Reading a Nanobody Interface, One Mutation at a Time

Picture a protein surface with two personalities. Along one helix, oily side chains (methionine, tyrosine, leucine) alternate with polar and acidic ones (glutamine, glutamate). Beside it lies a second patch built from small alanines, a leucine and a proline, and a nearby loop carries another glutamate. A binder has to bury the greasy parts without stranding the polar ones. That was the problem posed by our target, a putative beta-lactamase-inhibitor-like protein with a PepSY-like domain, from Salegentibacter. The binder was a nanobody, which meets its target mainly through three loops, CDR1, CDR2 and CDR3. Everything here, structures and changes in binding alike, was computed by a model; nothing was measured.

Each design was made from the best one so far, which I call the reference. Residues are numbered sequentially along each chain as shown.

Target sequence: MKRLFITGLLVFFGLTFGHAQKSELPEMVSAYVSQLFPNEKIKTVKVDKGDNWETYEIKMSGGTELSFDQNNQPTEIKCKSRIPASALPLNIAGYVTKNHPNIKIVEYEMDEEGHEVELENGDELEFDPEGNFVEMD

Starting nanobody: EVQLVESGGGQVETGGSLRLSCQASGSVSLISMMAWFRQRPGKEREFVATIAAADGSTTYGSSVKGRFTISRDNAKSTVYLQMNSLKPEDTAVYYCYAWVAGRNSWGQGTQVTVSS

This is the structural model for those sequences.
Amino acid sequence: MKRLFITGLLVFFGLTFGHAQKSELPEMVSAYVSQLFPNEKIKTVKVDKGDNWETYEIKMSGGTELSFDQNNQPTEIKCKSRIPASALPLNIAGYVTKNHPNIKIVEYEMDEEGHEVELENGDELEFDPEGNFVEMD
Amino acid sequence: EVQLVESGGGQVETGGSLRLSCQASGSVSLISMMAWFRQRPGKEREFVATIAAADGSTTYGSSVKGRFTISRDNAKSTVYLQMNSLKPEDTAVYYCYAWVAGRNSWGQGTQVTVSS
């Protein structure tokens, strides 16, 4: 019932259906996603205006997954290939480039406790909310 | 926290040019992307352009592509919007915006008026 109602929400607020898609995203979000992953198309979009941290969830045709908060900021990016440095805060991108040159970033997460970057070799870098490096796992 | 201060707005004739500036201060190292938005009279706020802090990559809204250029000076923590070939429909309040780790930051806006 709820899923059928959500699918039928073409006329209701907050309709989530995987193919509707780009029109339910803020233009800034859709432009950002298309620029970061130009070889992938948006496959599904889930919108939950009641979820401040994962307001928009996007799955791309190449397997990339992105989440955005209510302020259109990325909170999670998972990627098979690589996440461009342009997706990360300046100081975090700088740290990774300086200390882990030539290793691809495959995951980025942000929450109230800070940031986490996963490299293609499986190393996980943790940063505090201010973007200072804390530890590598 | 990040504070944003816009400048460079004003009045210009159709076909003219203006350059807007947005200087960021505070926790600027947490910025991942800066953007310009605008609010035209009677319209909702709309996306104009973005620039990524780390590599300078840019994205533009369809109504300004080819006429407006976003650029940056990281040493000054400043982002610019060069607006060329201005039209009356470009009349709006232009807002600077920064994506900052879980918080948004907006400037107060600067008025651009394009007269015919």

1. The first design carried Ala52→Ser/Trp99→Gln, and it ranked lower than the starting nanobody, which stayed the reference. Ala52, in CDR2, had rested on the target's Ser86. Trp99, in CDR3, had covered a broad stretch of target: Met28, Tyr32, Phe68, Asn72, Gln73 and Pro74. The model could not place either new side chain with confidence. Glutamine is polar and has no aromatic ring, so it was probably a poor replacement on the greasy part of that surface, but the two mutations were never separated.

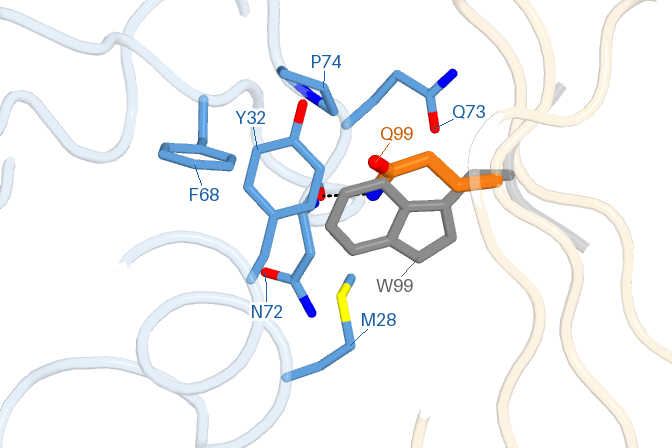
Trp99→Gln, with the old side chain in gray, the new one in orange and target residues Met28, Tyr32, Phe68, Asn72, Gln73 and Pro74 in blue. Throughout, dashed lines are the polar contacts of just the one model drawn; the discussion ignores those that don't recur across predictions.

2. Next came Leu30→Thr in CDR1. This design came out ahead in the prediction and became the reference. Leu30 had touched one target residue, Glu130, and Thr30 touched the same one, so the local contacts do not explain the gain. Elsewhere, the binder's Met33 picked up Leu36 and its Phe37 picked up Glu27, while Trp99 gained Ala31 but let go of Phe68, Asn72 and Gln73.

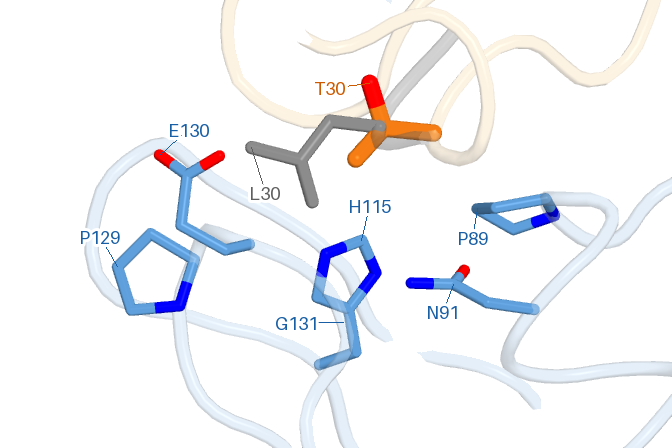
Leu30→Thr, shown with target residues Pro89, Asn91, His115, Pro129, Glu130 and Gly131.

3. Met33→Phe, also in CDR1, was strongly disfavored by the calculation, and the reference did not change. Met33 had nestled against the target helix at Tyr32, Gln35 and Leu36. No trustworthy position emerged for Phe33. Both side chains are hydrophobic, so greasiness alone was not enough; a rigid ring may simply have fitted less well than methionine's flexible chain.

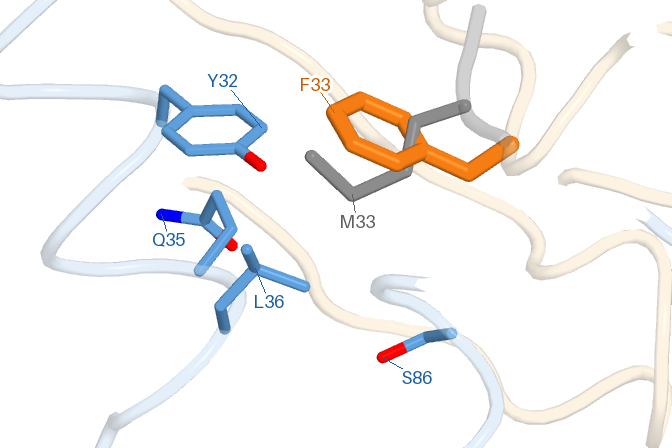
Met33→Phe, shown with target residues Tyr32, Gln35, Leu36 and Ser86.

4. Ser29→Asn/Asp55→Asn was computed to be unfavorable, so the reference was kept. At position 29, in CDR1, the backbone hydrogen bond moved from the target's Leu90 to Asn91, and contact with Asn91 persisted. At position 55, in CDR2, aspartate and asparagine alike only grazed Ser86. The visible cost lay elsewhere: Met33 lost Gln35 and Leu36, and Phe37 lost Glu27. With two mutations made together, neither can be blamed.

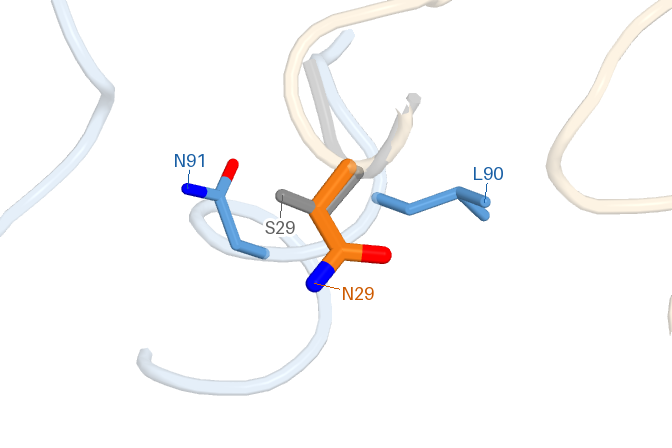
Ser29→Asn, shown with target residues Leu90 and Asn91.

5. With Ile31→Phe, in CDR1, the predicted affinity fell, and the design was set aside. Ile31 had made light contact with the target's Leu88, Pro89 and Leu90; Phe31 kept only a light touch on Pro89 and Leu90. Some contacts appeared elsewhere, including a hydrogen bond from the backbone of Ser62 to Glu27, but Met33 again lost Gln35 and Leu36. The extra bulk of phenylalanine seemingly bought nothing here.

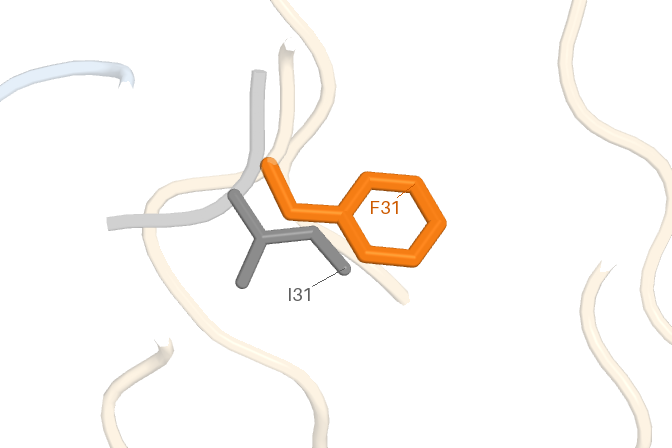
Ile31→Phe, with no target residue close enough to be drawn.

6. Ile31→Ala tested the same position with a much smaller side chain. It ranked far lower, and the reference held. The light contacts of Ile31 with Leu88, Pro89 and Leu90 were not replaced by anything the model could place confidently. Alanine is also hydrophobic but much shorter, so the likely loss was bulk. Taken with the previous design, this suggests a middle-sized greasy side chain suited the spot.

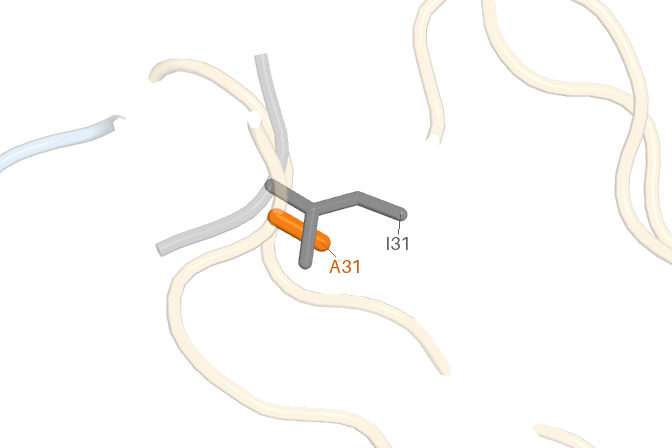
Ile31→Ala, with no target residue close enough to be drawn.

7. Ser29→Asn/Val100→Ala ranked higher and became the new reference. The contacts do not say why. Asn29 touched Pro89, Leu90 and Asn91 only lightly, where Ser29 had held a backbone hydrogen bond with Leu90 and rested on Asn91. Position 100, in CDR3, had no lasting contact with the target before or after. Ser29→Asn had already appeared in a losing pair, so its partner or its setting mattered, and the credit cannot be divided.

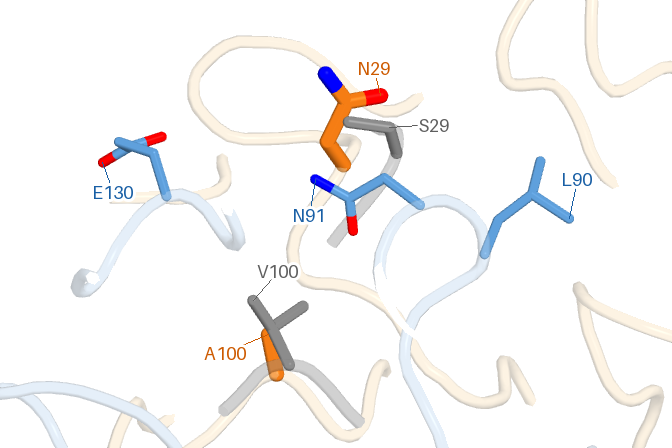
Ser29→Asn and Val100→Ala, shown with target residues Leu90, Asn91 and Glu130.

8. Ala98→Asn/Trp99→Leu, both in CDR3, came out behind in the prediction and was not carried forward. Asn98 gained a hydrogen bond from its backbone to the target's Gln73, where Ala98 had made no steady contact. Leu99 still touched the same three residues as Trp99 had: Met28, Tyr32 and Pro74. Leucine is greasy but smaller than tryptophan and not aromatic, which may be why keeping those neighbors was not enough. Asn98 may also have contributed.

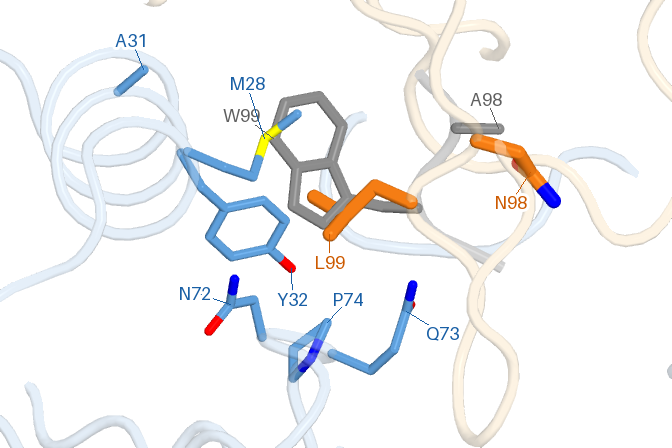
Trp99→Leu and Ala98→Asn, shown with target residues Met28, Ala31, Tyr32, Asn72, Gln73 and Pro74.

9. Asn29→Arg was computed to be highly unfavorable, leaving the reference in place. Locally it looked like progress: Arg29 formed a backbone hydrogen bond with the target's Asn91 and lay against it, where Asn29 had made only light contacts. But Ser32 lost Leu88, and Met33 lost Gln35 and Leu36. Arginine is long and charged, and accommodating it may have disturbed these neighbors in CDR1.

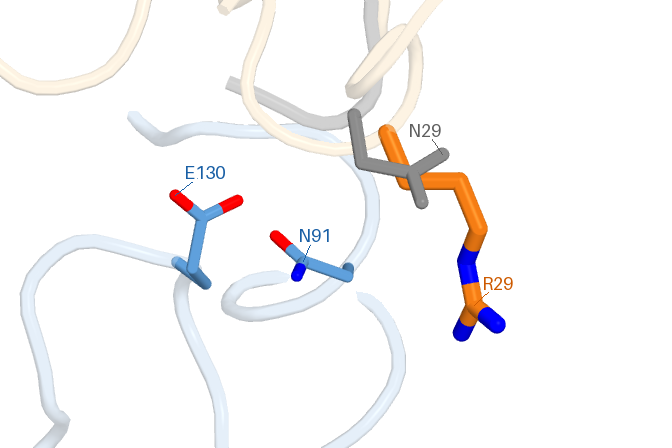
Asn29→Arg, shown with target residues Asn91 and Glu130.

10. Ser32→Gly, in CDR1, ranked lower, and the reference stayed as it was. Ser32 had sat against the target's Leu88 and Pro89. Gly32, which has no side chain to offer, kept only faint contact with that region, and the whole binder shifted on the target. Ser27 lost its hydrogen bond to Glu130, and Thr30 lost its contact with the same residue. Even a side chain as small as serine's appeared to be useful here.

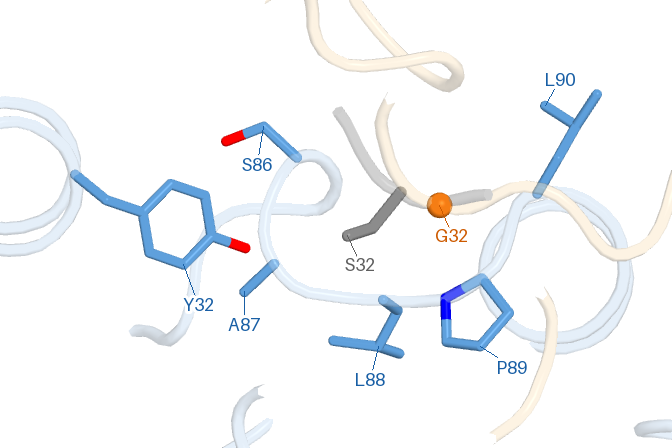
Ser32→Gly, shown with target residues Tyr32, Ser86, Ala87, Leu88, Pro89 and Leu90.

11. Thr30→Leu returned position 30 to its original residue, now with Asn29 and Ala100 in place. The calculation favored it, and it became the reference. Thr30 had touched only Glu130; Leu30 reached both Glu130 and Pro89, a greasy neighbor that leucine had not contacted in the starting design. That added hydrophobic contact may have helped. Elsewhere, Arg103 formed a salt bridge with Glu130 and Asn29 gained a backbone hydrogen bond with Leu90, while Ser27 gave up its hydrogen bond to Glu130.

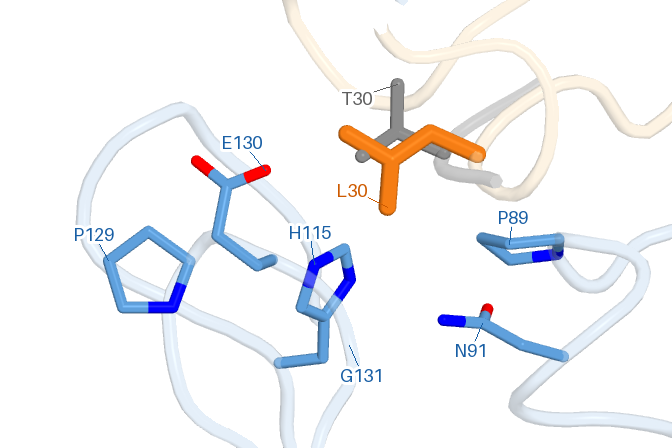
Thr30→Leu, shown with target residues Pro89, Asn91, His115, Pro129, Glu130 and Gly131.

12. Asn104→Ser, in CDR3, lowered the predicted affinity, so the reference was retained. Asn104 had made a backbone hydrogen bond to the target's Gln73 and also rested on it. Ser104 merely brushed Asn71 and Gln73, and the binder's placement shifted. Serine is polar too, but shorter, so it probably could not cover Gln73 as well. Leu30 also lost its contact with Pro89.

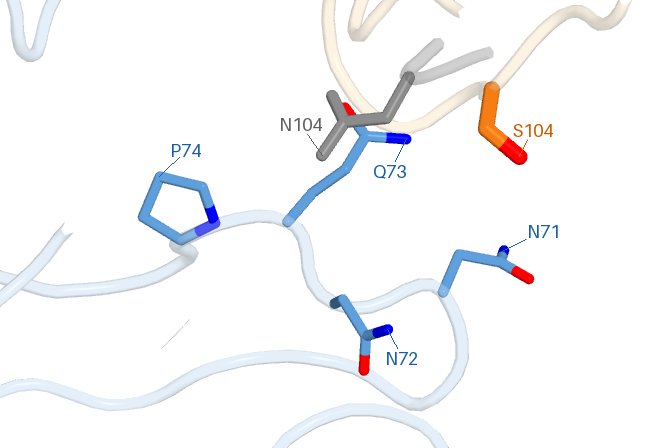
Asn104→Ser, shown with target residues Asn71, Asn72, Gln73 and Pro74.

13. Ser32→Gly was tried again, this time beside Leu30 instead of Thr30. It fell far behind in the prediction, and the reference survived. Ser32's contact with Leu88 gave way to faint touches on Ser86, Leu88, Pro89 and Leu90, and the binder shifted once more. Leu30 lost Pro89, and Met33 lost Gln35 and Leu36. Losing the serine side chain was again the simplest suspect, and the verdict was harsher in this setting.

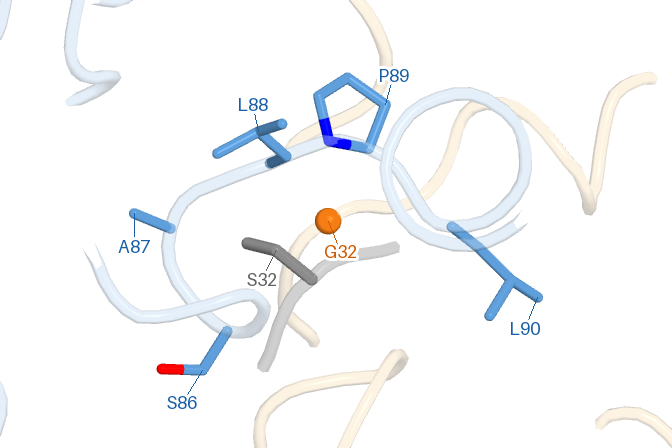
Ser32→Gly in the later reference, shown with target residues Ser86, Ala87, Leu88, Pro89 and Leu90.

14. Ser32→His took the same position in the opposite direction, toward bulk. It ranked far lower and was dropped. Counting contacts would have misled us: the His32 side chain made a hydrogen bond to the backbone of the target's Ala87 and touched Ala87, Leu88 and Pro89, more than Ser32 had managed. Yet the binder shifted, Leu30 lost Pro89, and Asn29 lost its backbone hydrogen bond with Leu90. The larger ring was perhaps too big for a position that suited serine.

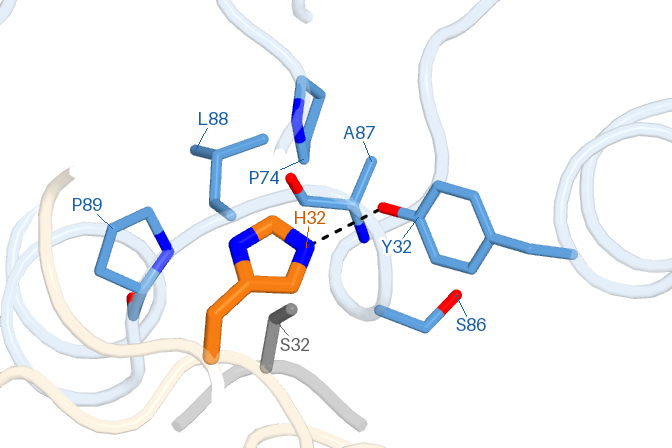
Ser32→His, shown with target residues Tyr32, Pro74, Ser86, Ala87, Leu88 and Pro89.

15. Asn29→Pro/Thr50→Val was strongly disfavored by the calculation, and the reference stood. Pro29 kept the backbone hydrogen bonds with the target's Leu90 and Asn91, so the contacts there show no damage. At position 50, in CDR2, threonine had hydrogen-bonded to Gln35 and rested on it; Val50 only skimmed it. Valine has no hydroxyl, a plausible reason for losing that bond. Still, the pair was tested only together.

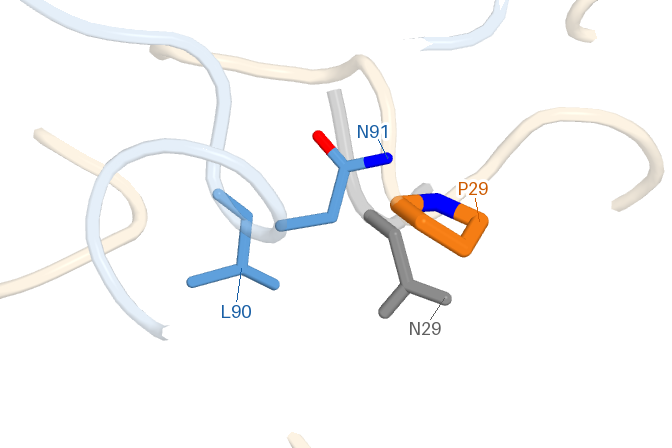
Asn29→Pro, shown with target residues Leu90 and Asn91.

16. Thr59→Ser, in CDR2, left the predicted ranking essentially unchanged, so the reference was not replaced. Thr59 had made two kinds of hydrogen bond to the target's Gln35, one from its backbone and one besides, and Ser59 made both as well. The two residues share a hydroxyl and differ by a methyl group, which apparently counted for little here.

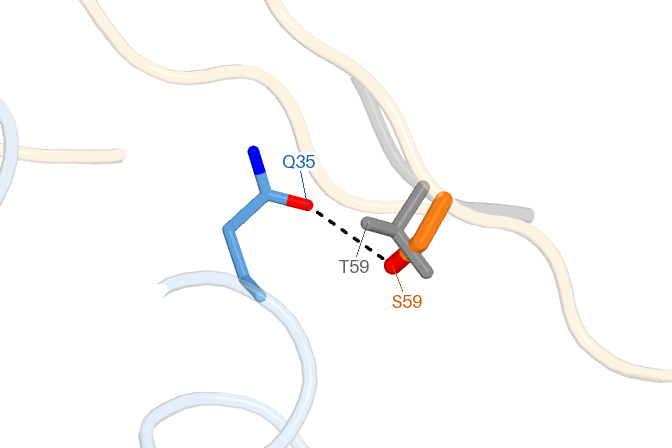
Thr59→Ser, shown with target residue Gln35.

That was the last design. The best overall was the one made by Thr30→Leu, predicted to bind far better than the starting nanobody. Because position 30 ended where it began, only two residues differ from the start: Asn29 and Ala100.

Final design: EVQLVESGGGQVETGGSLRLSCQASGSVNLISMMAWFRQRPGKEREFVATIAAADGSTTYGSSVKGRFTISRDNAKSTVYLQMNSLKPEDTAVYYCYAWAAGRNSWGQGTQVTVSS

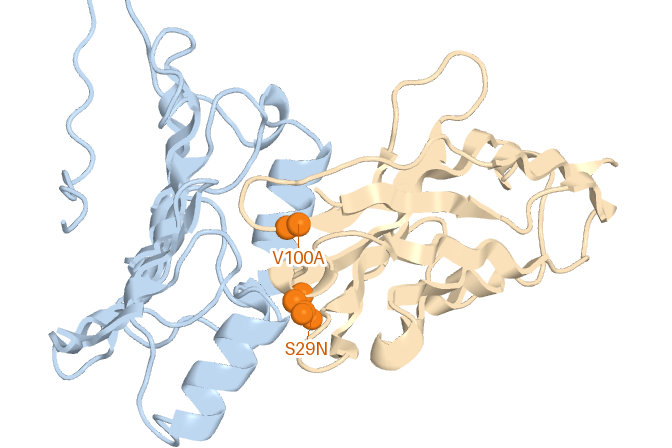
The whole final complex, with the target in pale blue, the binder in pale orange and the side chains that differ from the start as orange spheres.

So what does this target want from a binder? The predictions favor a CDR1 shaped closely to the patch from Leu88 to Asn91 and the neighboring helix. Position 31 favored isoleucine over both a larger and a smaller greasy residue. Position 32 favored serine over glycine or histidine, and position 33 favored methionine over phenylalanine. Position 30 depended on its setting: threonine gained early, but leucine won later, when it reached Pro89 as well as Glu130. At position 29, asparagine belongs to the best design, though its benefit was never separated from that of Ala100; arginine there is best avoided, and proline fared badly alongside another mutation.

In CDR2, the target's Gln35 calls for polar partners. Threonine or serine served equally at position 59, and threonine at position 50 looks worth keeping, though valine was tested only in a pair. In CDR3, the predictions favor a broad aromatic at position 99 over the oily helix around Met28 and Tyr32, with the caution that both replacements came with a second mutation. Asparagine at position 104 suits Gln73 better than serine does. Arg103 pairs with the acidic Glu130 in the final model, but was never itself tested.

The wider lesson is to judge a mutation by the whole interface. Arg29 and His32 both gained local contacts and still ranked far lower, while the contacts of neighboring residues slipped away.